# A nanobody against the helical face of KhpA

A lone aspartate, set in a loop beside a largely hydrophobic helical surface, was the only acidic residue in this site on the RNA-binding protein KhpA. All structures and changes in binding described here came from computation, not experiment.

Target sequence: MTMKMLVETIVKPLVDHPGDVKVTQELCNGEIKYRLTVHPEDVGKVIGKQGKVAKAIRMLLYSVGHHNDENVTLEIQ

Starting nanobody: QVQLQESGGGSVQPGGSLTLSCAASGYAVRTAINGWFRQAPGKENEGVAAISAGGGTTTYADSVKGRFTISRDNAKDTVYLRMNSLKPEDTAIYYCASILVSREEITVDIYWGQGTQVTVSS

Predicted structure:
Amino acid sequence: MTMKMLVETIVKPLVDHPGDVKVTQELCNGEIKYRLTVHPEDVGKVIGKQGKVAKAIRMLLYSVGHHNDENVTLEIQ
Amino acid sequence: QVQLQESGGGSVQPGGSLTLSCAASGYAVRTAINGWFRQAPGKENEGVAAISAGGGTTTYADSVKGRFTISRDNAKDTVYLRMNSLKPEDTAIYYCASILVSREEITVDIYWGQGTQVTVSS
Repeated sequence: MTMKMLVETIVKPLVDHPGDVKVTQELCNGEIKYRLTVHPEDVGKVIGKQGKVAKAIRMLLYSVGHHNDENVTLEIQ
Repeated sequence: QVQLQESGGGSVQPGGSLTLSCAASGYAVRTAINGWFRQAPGKENEGVAAISAGGGTTTYADSVKGRFTISRDNAKDTVYLRMNSLKPEDTAIYYCASILVSREEITVDIYWGQGTQVTVSS
């Protein structure tokens, strides 16, 4: 199981347009960058009040991602 | 108060089998995404297996596909990981996790167990 699939599984129940949910992963300069794309009307649901949903997803990625010599980031668009 | 308790870890020879259990309290396991993660010494955590809320979908890491099976018993609120054909590279601390997603509240809560050691000696 990839972290991409897990993030998709978390996000799809929260949104009105689950078919537009996409997660990509790339390694760049020792950094693992996850990019979460959702329908524009769903961005607020993925961020959550005071950013709490986005924070939970970032903490999951940080806790179980590659982090010894690599940084892990999440962009939401 | 959500709590997760892993059990079933131990030492086995290569080719052996173990079944890990994750007993949940404070919520019903059928309402959450349940997963197993592992961390080998000197390595990063990785996702091993996950089962969707409602149980309709399971996913596995490529390294364990065909050898490991995630399941759950909703009546006992327990999640399982059956591990067959174990290899030395499966040696790790295994953690269960529950991810509670509420569309109504727009929340995601993630709970972890304490971990159980699996050692495959060669």

Residues are numbered sequentially along each chain, not by an antibody scheme. Every mutation was made in the nanobody, with the starting design as the first lead.

## 1. p.Arg30Ser

Arg30 in CDR1 had no consistent contact with the target. Replacing it with serine was predicted to be neutral, and the current lead stayed. Serine found no steady partner either, which probably explained the indifference.

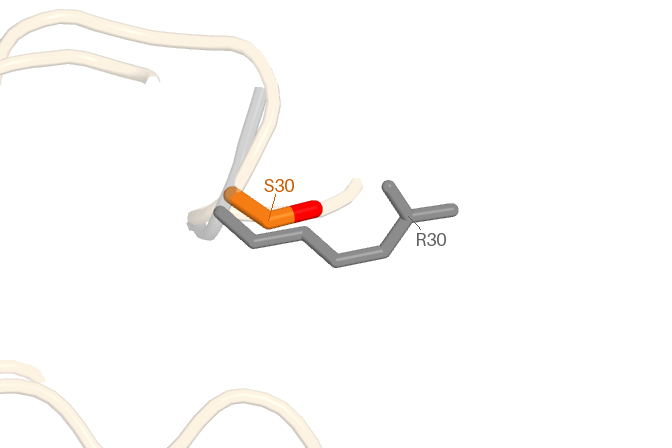
The p.Arg30Ser site, with the old side chain gray and the new one orange; target residues, blue in close-ups, are too distant to appear here. Only one of the repeated predictions is pictured each time, with dashes for its possible hydrogen bonds; only those that persist from model to model count as bonds in the text.

## 2. p.Ile99Val

Ile99 in CDR3 rested against target Leu6 and Ile10. The valine mutant was expected to be a weaker binder. It could not be placed reliably, but losing one carbon may have loosened the hydrophobic packing.

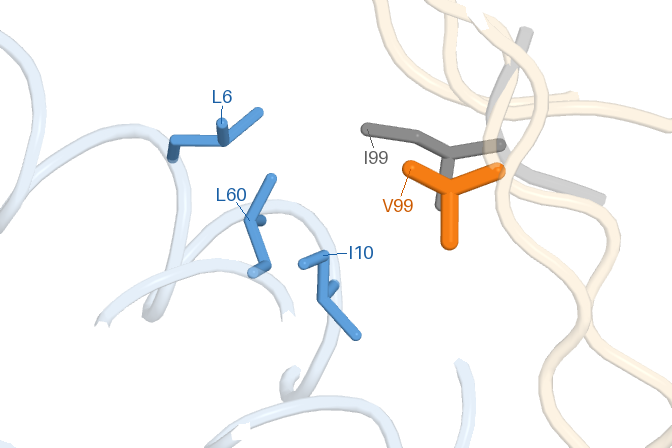
The p.Ile99Val site with target Leu6, Ile10 and Leu60.

## 3. p.Arg103Leu

Arg103 in CDR3 formed a salt bridge with target Asp16 and hydrogen bonds to the backbone of target Pro13 and Val15. Leucine was predicted to be deleterious. No dependable pose emerged, plausibly because its side chain can make neither interaction.

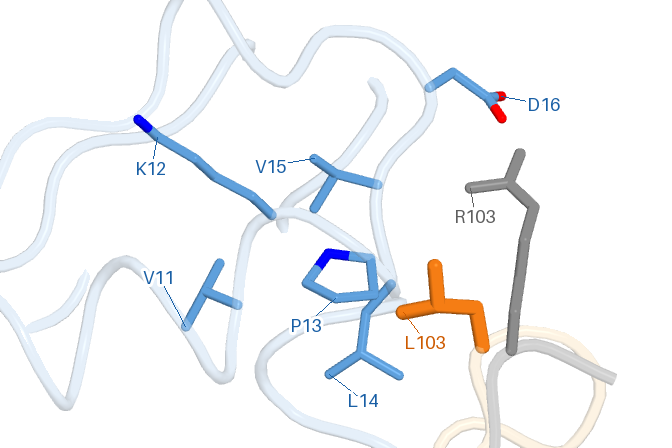
The p.Arg103Leu mutant laid onto the lead's pose, near target Pro13, Val15 and Asp16.

## 4. p.Arg103Gly

Glycine removed the side chain that reached the target's Asp16 loop altogether. By the model, this mutant was less likely to bind. Its placement was uncertain, and extra CDR3 flexibility may have compounded the loss of arginine's polar contacts.

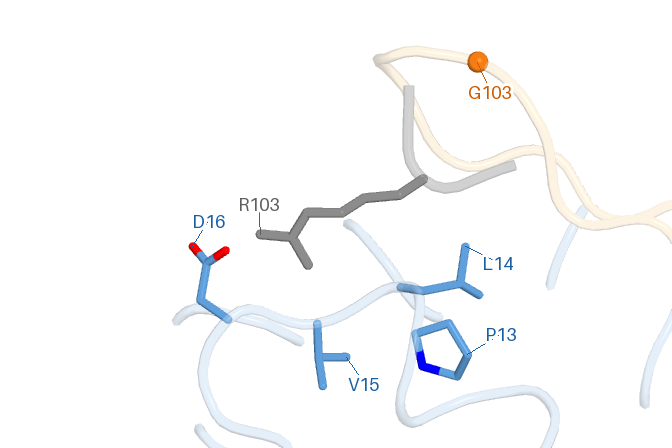
The p.Arg103Gly mutant overlaid on the lead's pose, with target Pro13 through Asp16.

## 5. p.Arg103Val

Valine put a short, branched group in place of the arginine paired with target Asp16. The modelled interface deteriorated, leaving no clear binding mode. Like leucine and glycine, valine presumably lacked the necessary charge and reach.

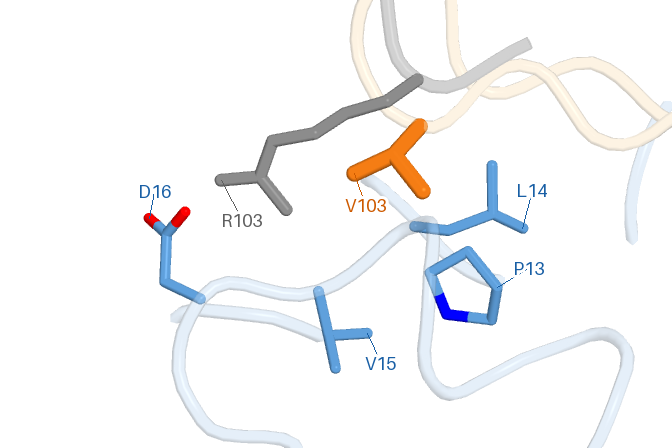
The p.Arg103Val mutant superimposed on the lead's pose, with target Pro13 through Asp16.

## 6. p.Thr107Val

Thr107 in CDR3 only grazed target Leu14 and Val53. Valine, similar in shape but without the hydroxyl, was expected to weaken binding. The mutant had no trustworthy pose, and such faint original contacts did not explain the result.

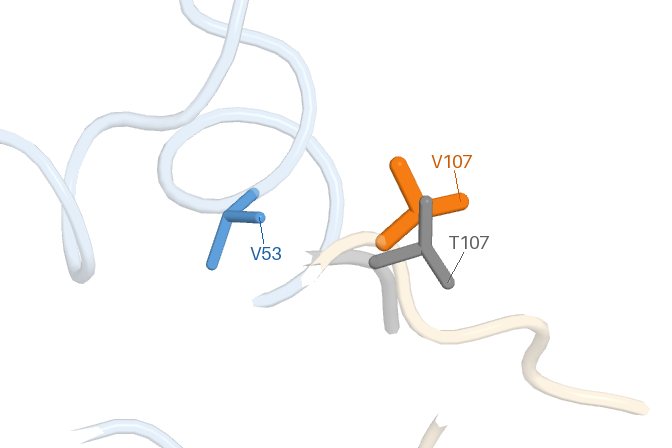
The p.Thr107Val mutant laid onto the lead's pose, beside target Val53.

## 7. p.Ile33Thr

Ile33 in CDR1 lay against Thr9 and Ile10 on a target helix. Threonine made binding less likely in the model. Its contacts remained unresolved, but a smaller, more polar residue probably covered this patch poorly.

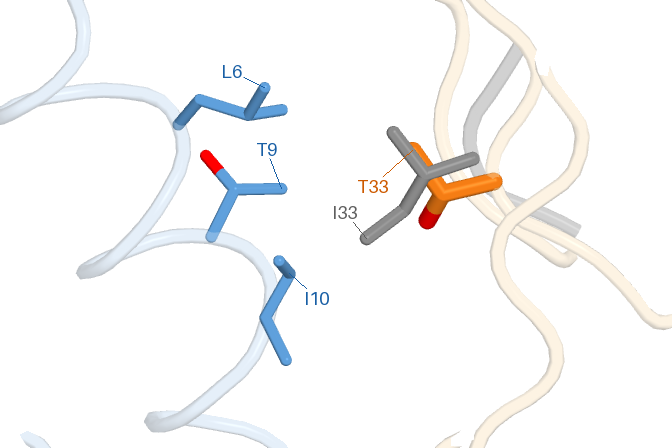
The p.Ile33Thr site with target Leu6, Thr9 and Ile10.

## 8. p.Ala50Gly

Ala50 in CDR2 brushed target Met1. Removing its methyl group was predicted to be deleterious, and no reliable complex resulted. With so little contact to lose, greater backbone freedom may have been the cause.

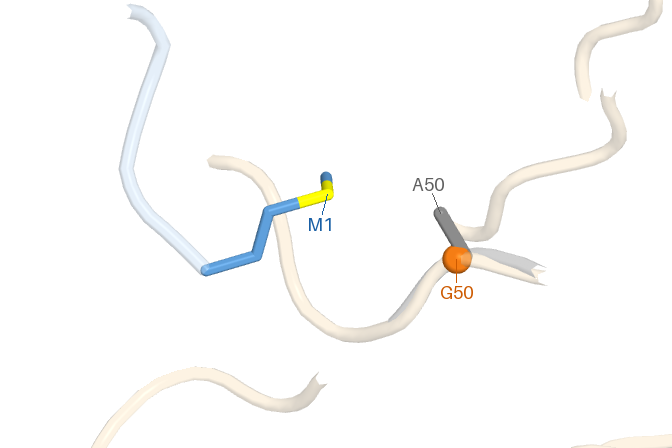
The p.Ala50Gly mutant overlaid on the lead's pose, beside target Met1.

## 9. p.Val101Met

Val101 in CDR3 nestled against target Ile10 and Leu14. With methionine, the modelled interface deteriorated. The new contacts could not be established, though a long, flexible chain may have fitted less neatly than compact valine.

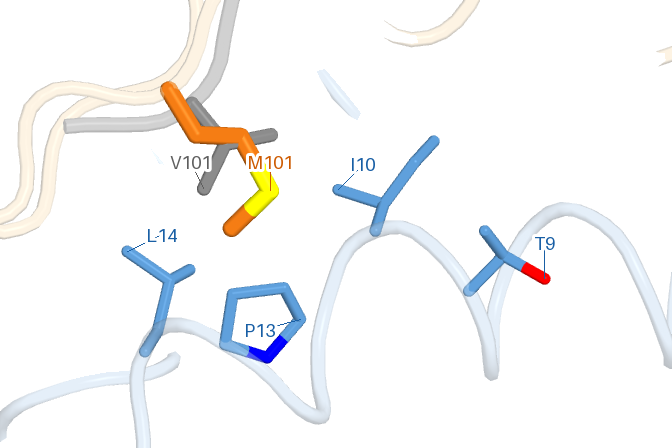
The p.Val101Met mutant laid onto the lead's pose, with target Thr9, Ile10, Pro13 and Leu14.

## 10. p.Ile33His

Histidine brought a polar ring to where Ile33 met target Thr9 and Ile10. A weaker binder was expected, with no settled orientation on the target. As with threonine, the loss of a fitted aliphatic side chain seemed the likely cause.

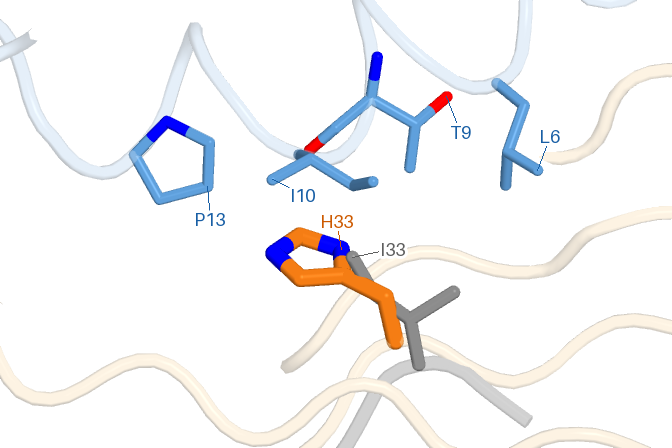
The p.Ile33His site with target Leu6, Thr9, Ile10 and Pro13.

## 11. p.Ser52Thr

Ser52 in CDR2 had no lasting target contact, and threonine added a methyl group while keeping the hydroxyl. This mutant was expected to be a far stronger binder and became the current lead. Thr52 made only glancing contact with target Thr9, too little to explain so large a gain. Its branched side chain may have steadied CDR2.

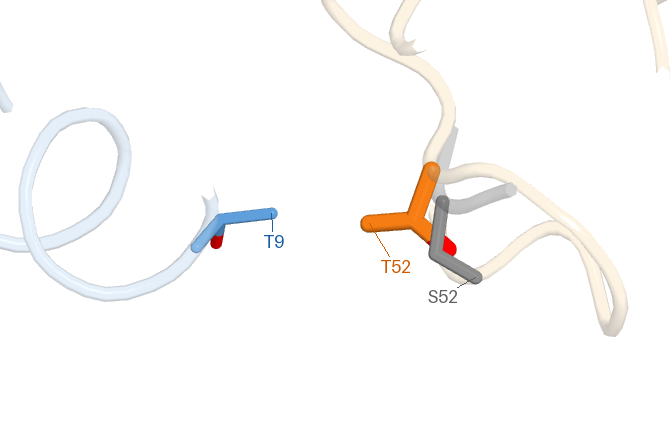
The p.Ser52Thr site with target Thr9.

## 12. p.Arg103Leu

In the lead carrying Thr52, Arg103 kept its bonds to target Pro13, Val15 and Asp16 and also leaned on target Leu14. Leucine was predicted to be strongly deleterious here. It again gave no dependable pose, suggesting that hydrophobic contact could not replace the polar bonds.

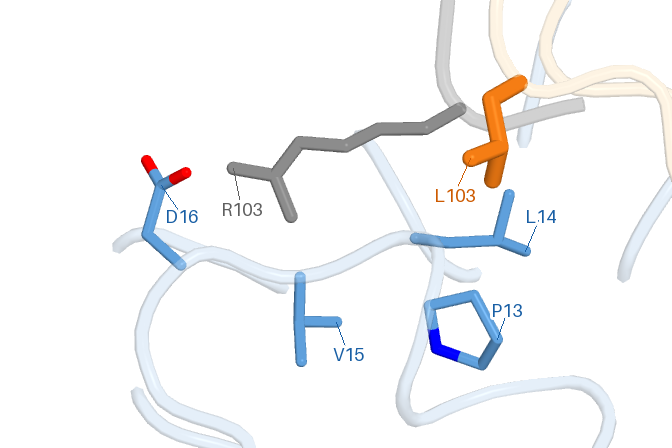
The p.Arg103Leu site with target Pro13 through Asp16.

## 13. p.Val108Leu

Val108 in CDR3 sat against target Ile10 and Ala56. Enlarging it to leucine made binding far less likely, by the model. The complex was poorly defined, perhaps because the space between the target helices could not take the extra bulk.

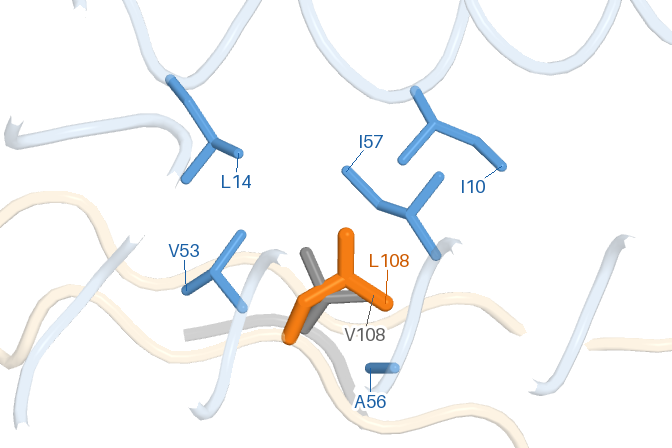
The p.Val108Leu site with target Ile10, Leu14, Val53, Ala56 and Ile57.

## 14. p.Ile33Tyr

Tyrosine introduced a large aromatic ring where Ile33 still touched target Thr9 and Ile10. The modelled interface deteriorated sharply, and no convincing arrangement was found. Together with threonine and histidine, this suggested a need for isoleucine's shape and nonpolar character.

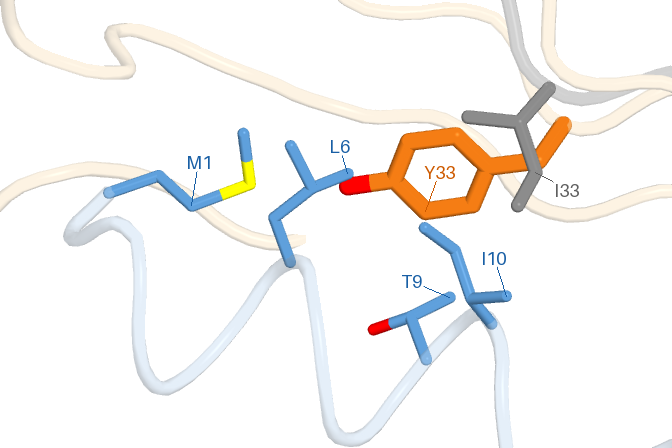
The p.Ile33Tyr site with target Met1, Leu6, Thr9 and Ile10.

## 15. p.Arg103Phe

Phenylalanine replaced the arginine that engaged target Pro13 through Asp16. The mutant was expected to be a much weaker binder and could not be positioned with confidence. A large, flat group apparently did not suffice without charge or hydrogen-bond donors.

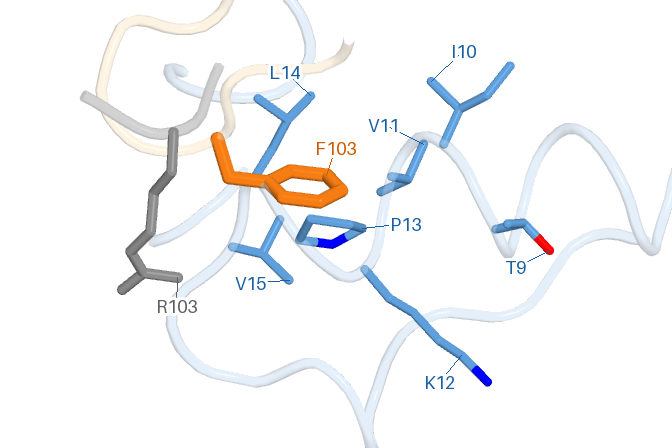
The p.Arg103Phe mutant superimposed on the lead's pose, with target Thr9 through Val15.

## 16. p.Thr59Lys

Thr59 in CDR2 contacted target Met5. With lysine, the modelled interface improved, and this mutant became the current lead, retaining Thr52. Lys59 lay against both Met5 and Thr9 of the target. No salt bridge appeared, so the benefit probably came from its longer hydrocarbon stem spanning a turn of helix.

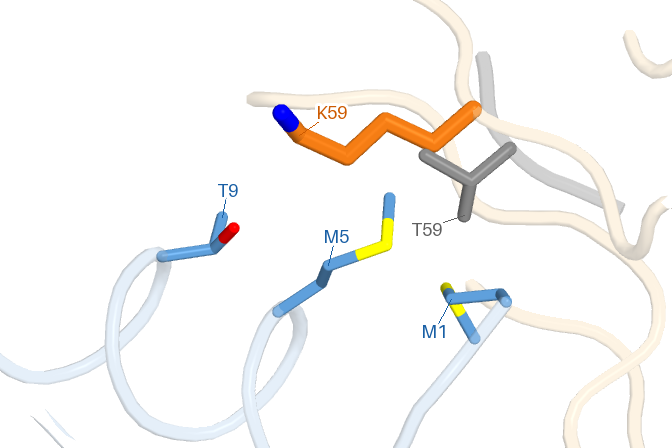
The p.Thr59Lys site with target Met1, Met5 and Thr9.

## 17. p.Ile99Val

With Thr52 and Lys59 in place, Ile99 pressed against target Ile10. Shortening it to valine was predicted to be highly deleterious. Val99 still reached that residue, but binder Gln39 lost its hydrogen bond to target His67, while binder Ile110 and Trp112 lost contact with target Ala56 and Leu60, respectively. The smaller side chain may have shifted how the whole nanobody sat.

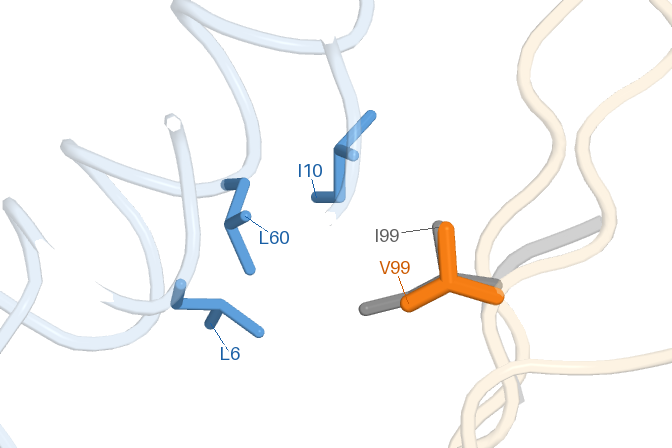
The p.Ile99Val mutation beside target Leu6, Ile10 and Leu60.

## 18. p.Ile33Thr

Threonine again replaced Ile33, which covered target Thr9 and Ile10 in the current lead. By the model, binding became far less likely. Thr33 merely skimmed target Thr9, and contacts from binder Lys59 to target Thr9 and binder Ile110 to target Ala56 disappeared. Binder Arg103 gained a hydrogen bond to the backbone of target Pro13, apparently too little to offset the looser packing.

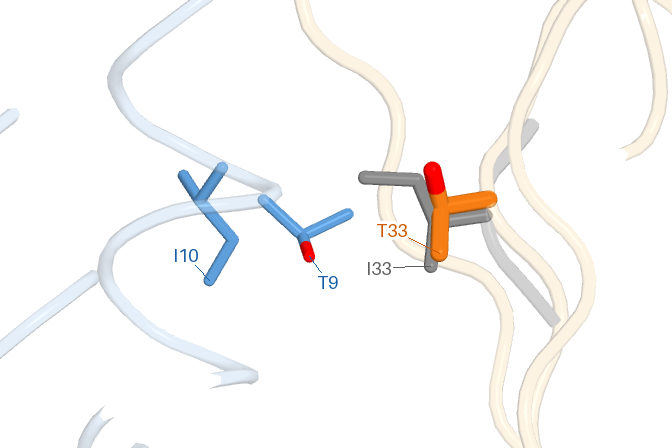
The p.Ile33Thr mutation beside target Thr9 and Ile10.

## The resulting design

The best design was p.Ser52Thr + p.Thr59Lys. It was expected to be a far stronger binder than the start, although its interface was predicted with only moderate confidence.

Final sequence: QVQLQESGGGSVQPGGSLTLSCAASGYAVRTAINGWFRQAPGKENEGVAAITAGGGTTKYADSVKGRFTISRDNAKDTVYLRMNSLKPEDTAIYYCASILVSREEITVDIYWGQGTQVTVSS

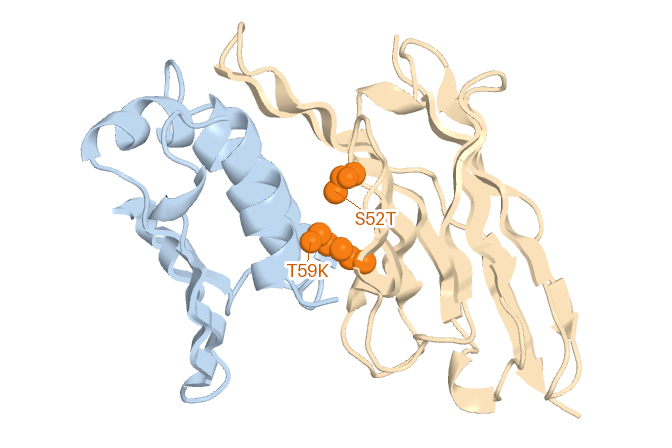
The final complex, with KhpA pale blue, the nanobody pale orange, and its Thr52 and Lys59 side chains as orange spheres.

## What KhpA asked of a binder

The predictions favored closely fitted aliphatic side chains around target Ile10 and Leu14, supplied by binder Ile33, Ile99, Val101 and Val108. At binder position 103 they favored arginine, which could pair with target Asp16 while hydrogen-bonding to the neighboring backbone. In CDR2 they preferred Thr52 and the longer reach of Lys59, both near target Thr9.

Binder Phe37, Ile110 and Trp112 covered further hydrophobic surface, including target Leu60 and Val64, while binder Gln39 and Asn45 added hydrogen bonds. None of these was mutated, so their importance remained untested.

The models argued against nonpolar replacements or glycine at binder position 103, polar or aromatic residues at 33, shortening at 99, and lengthening at 101 or 108. They also disfavored glycine at 50 and valine at 107, so light contact alone did not mark a position as safe to change.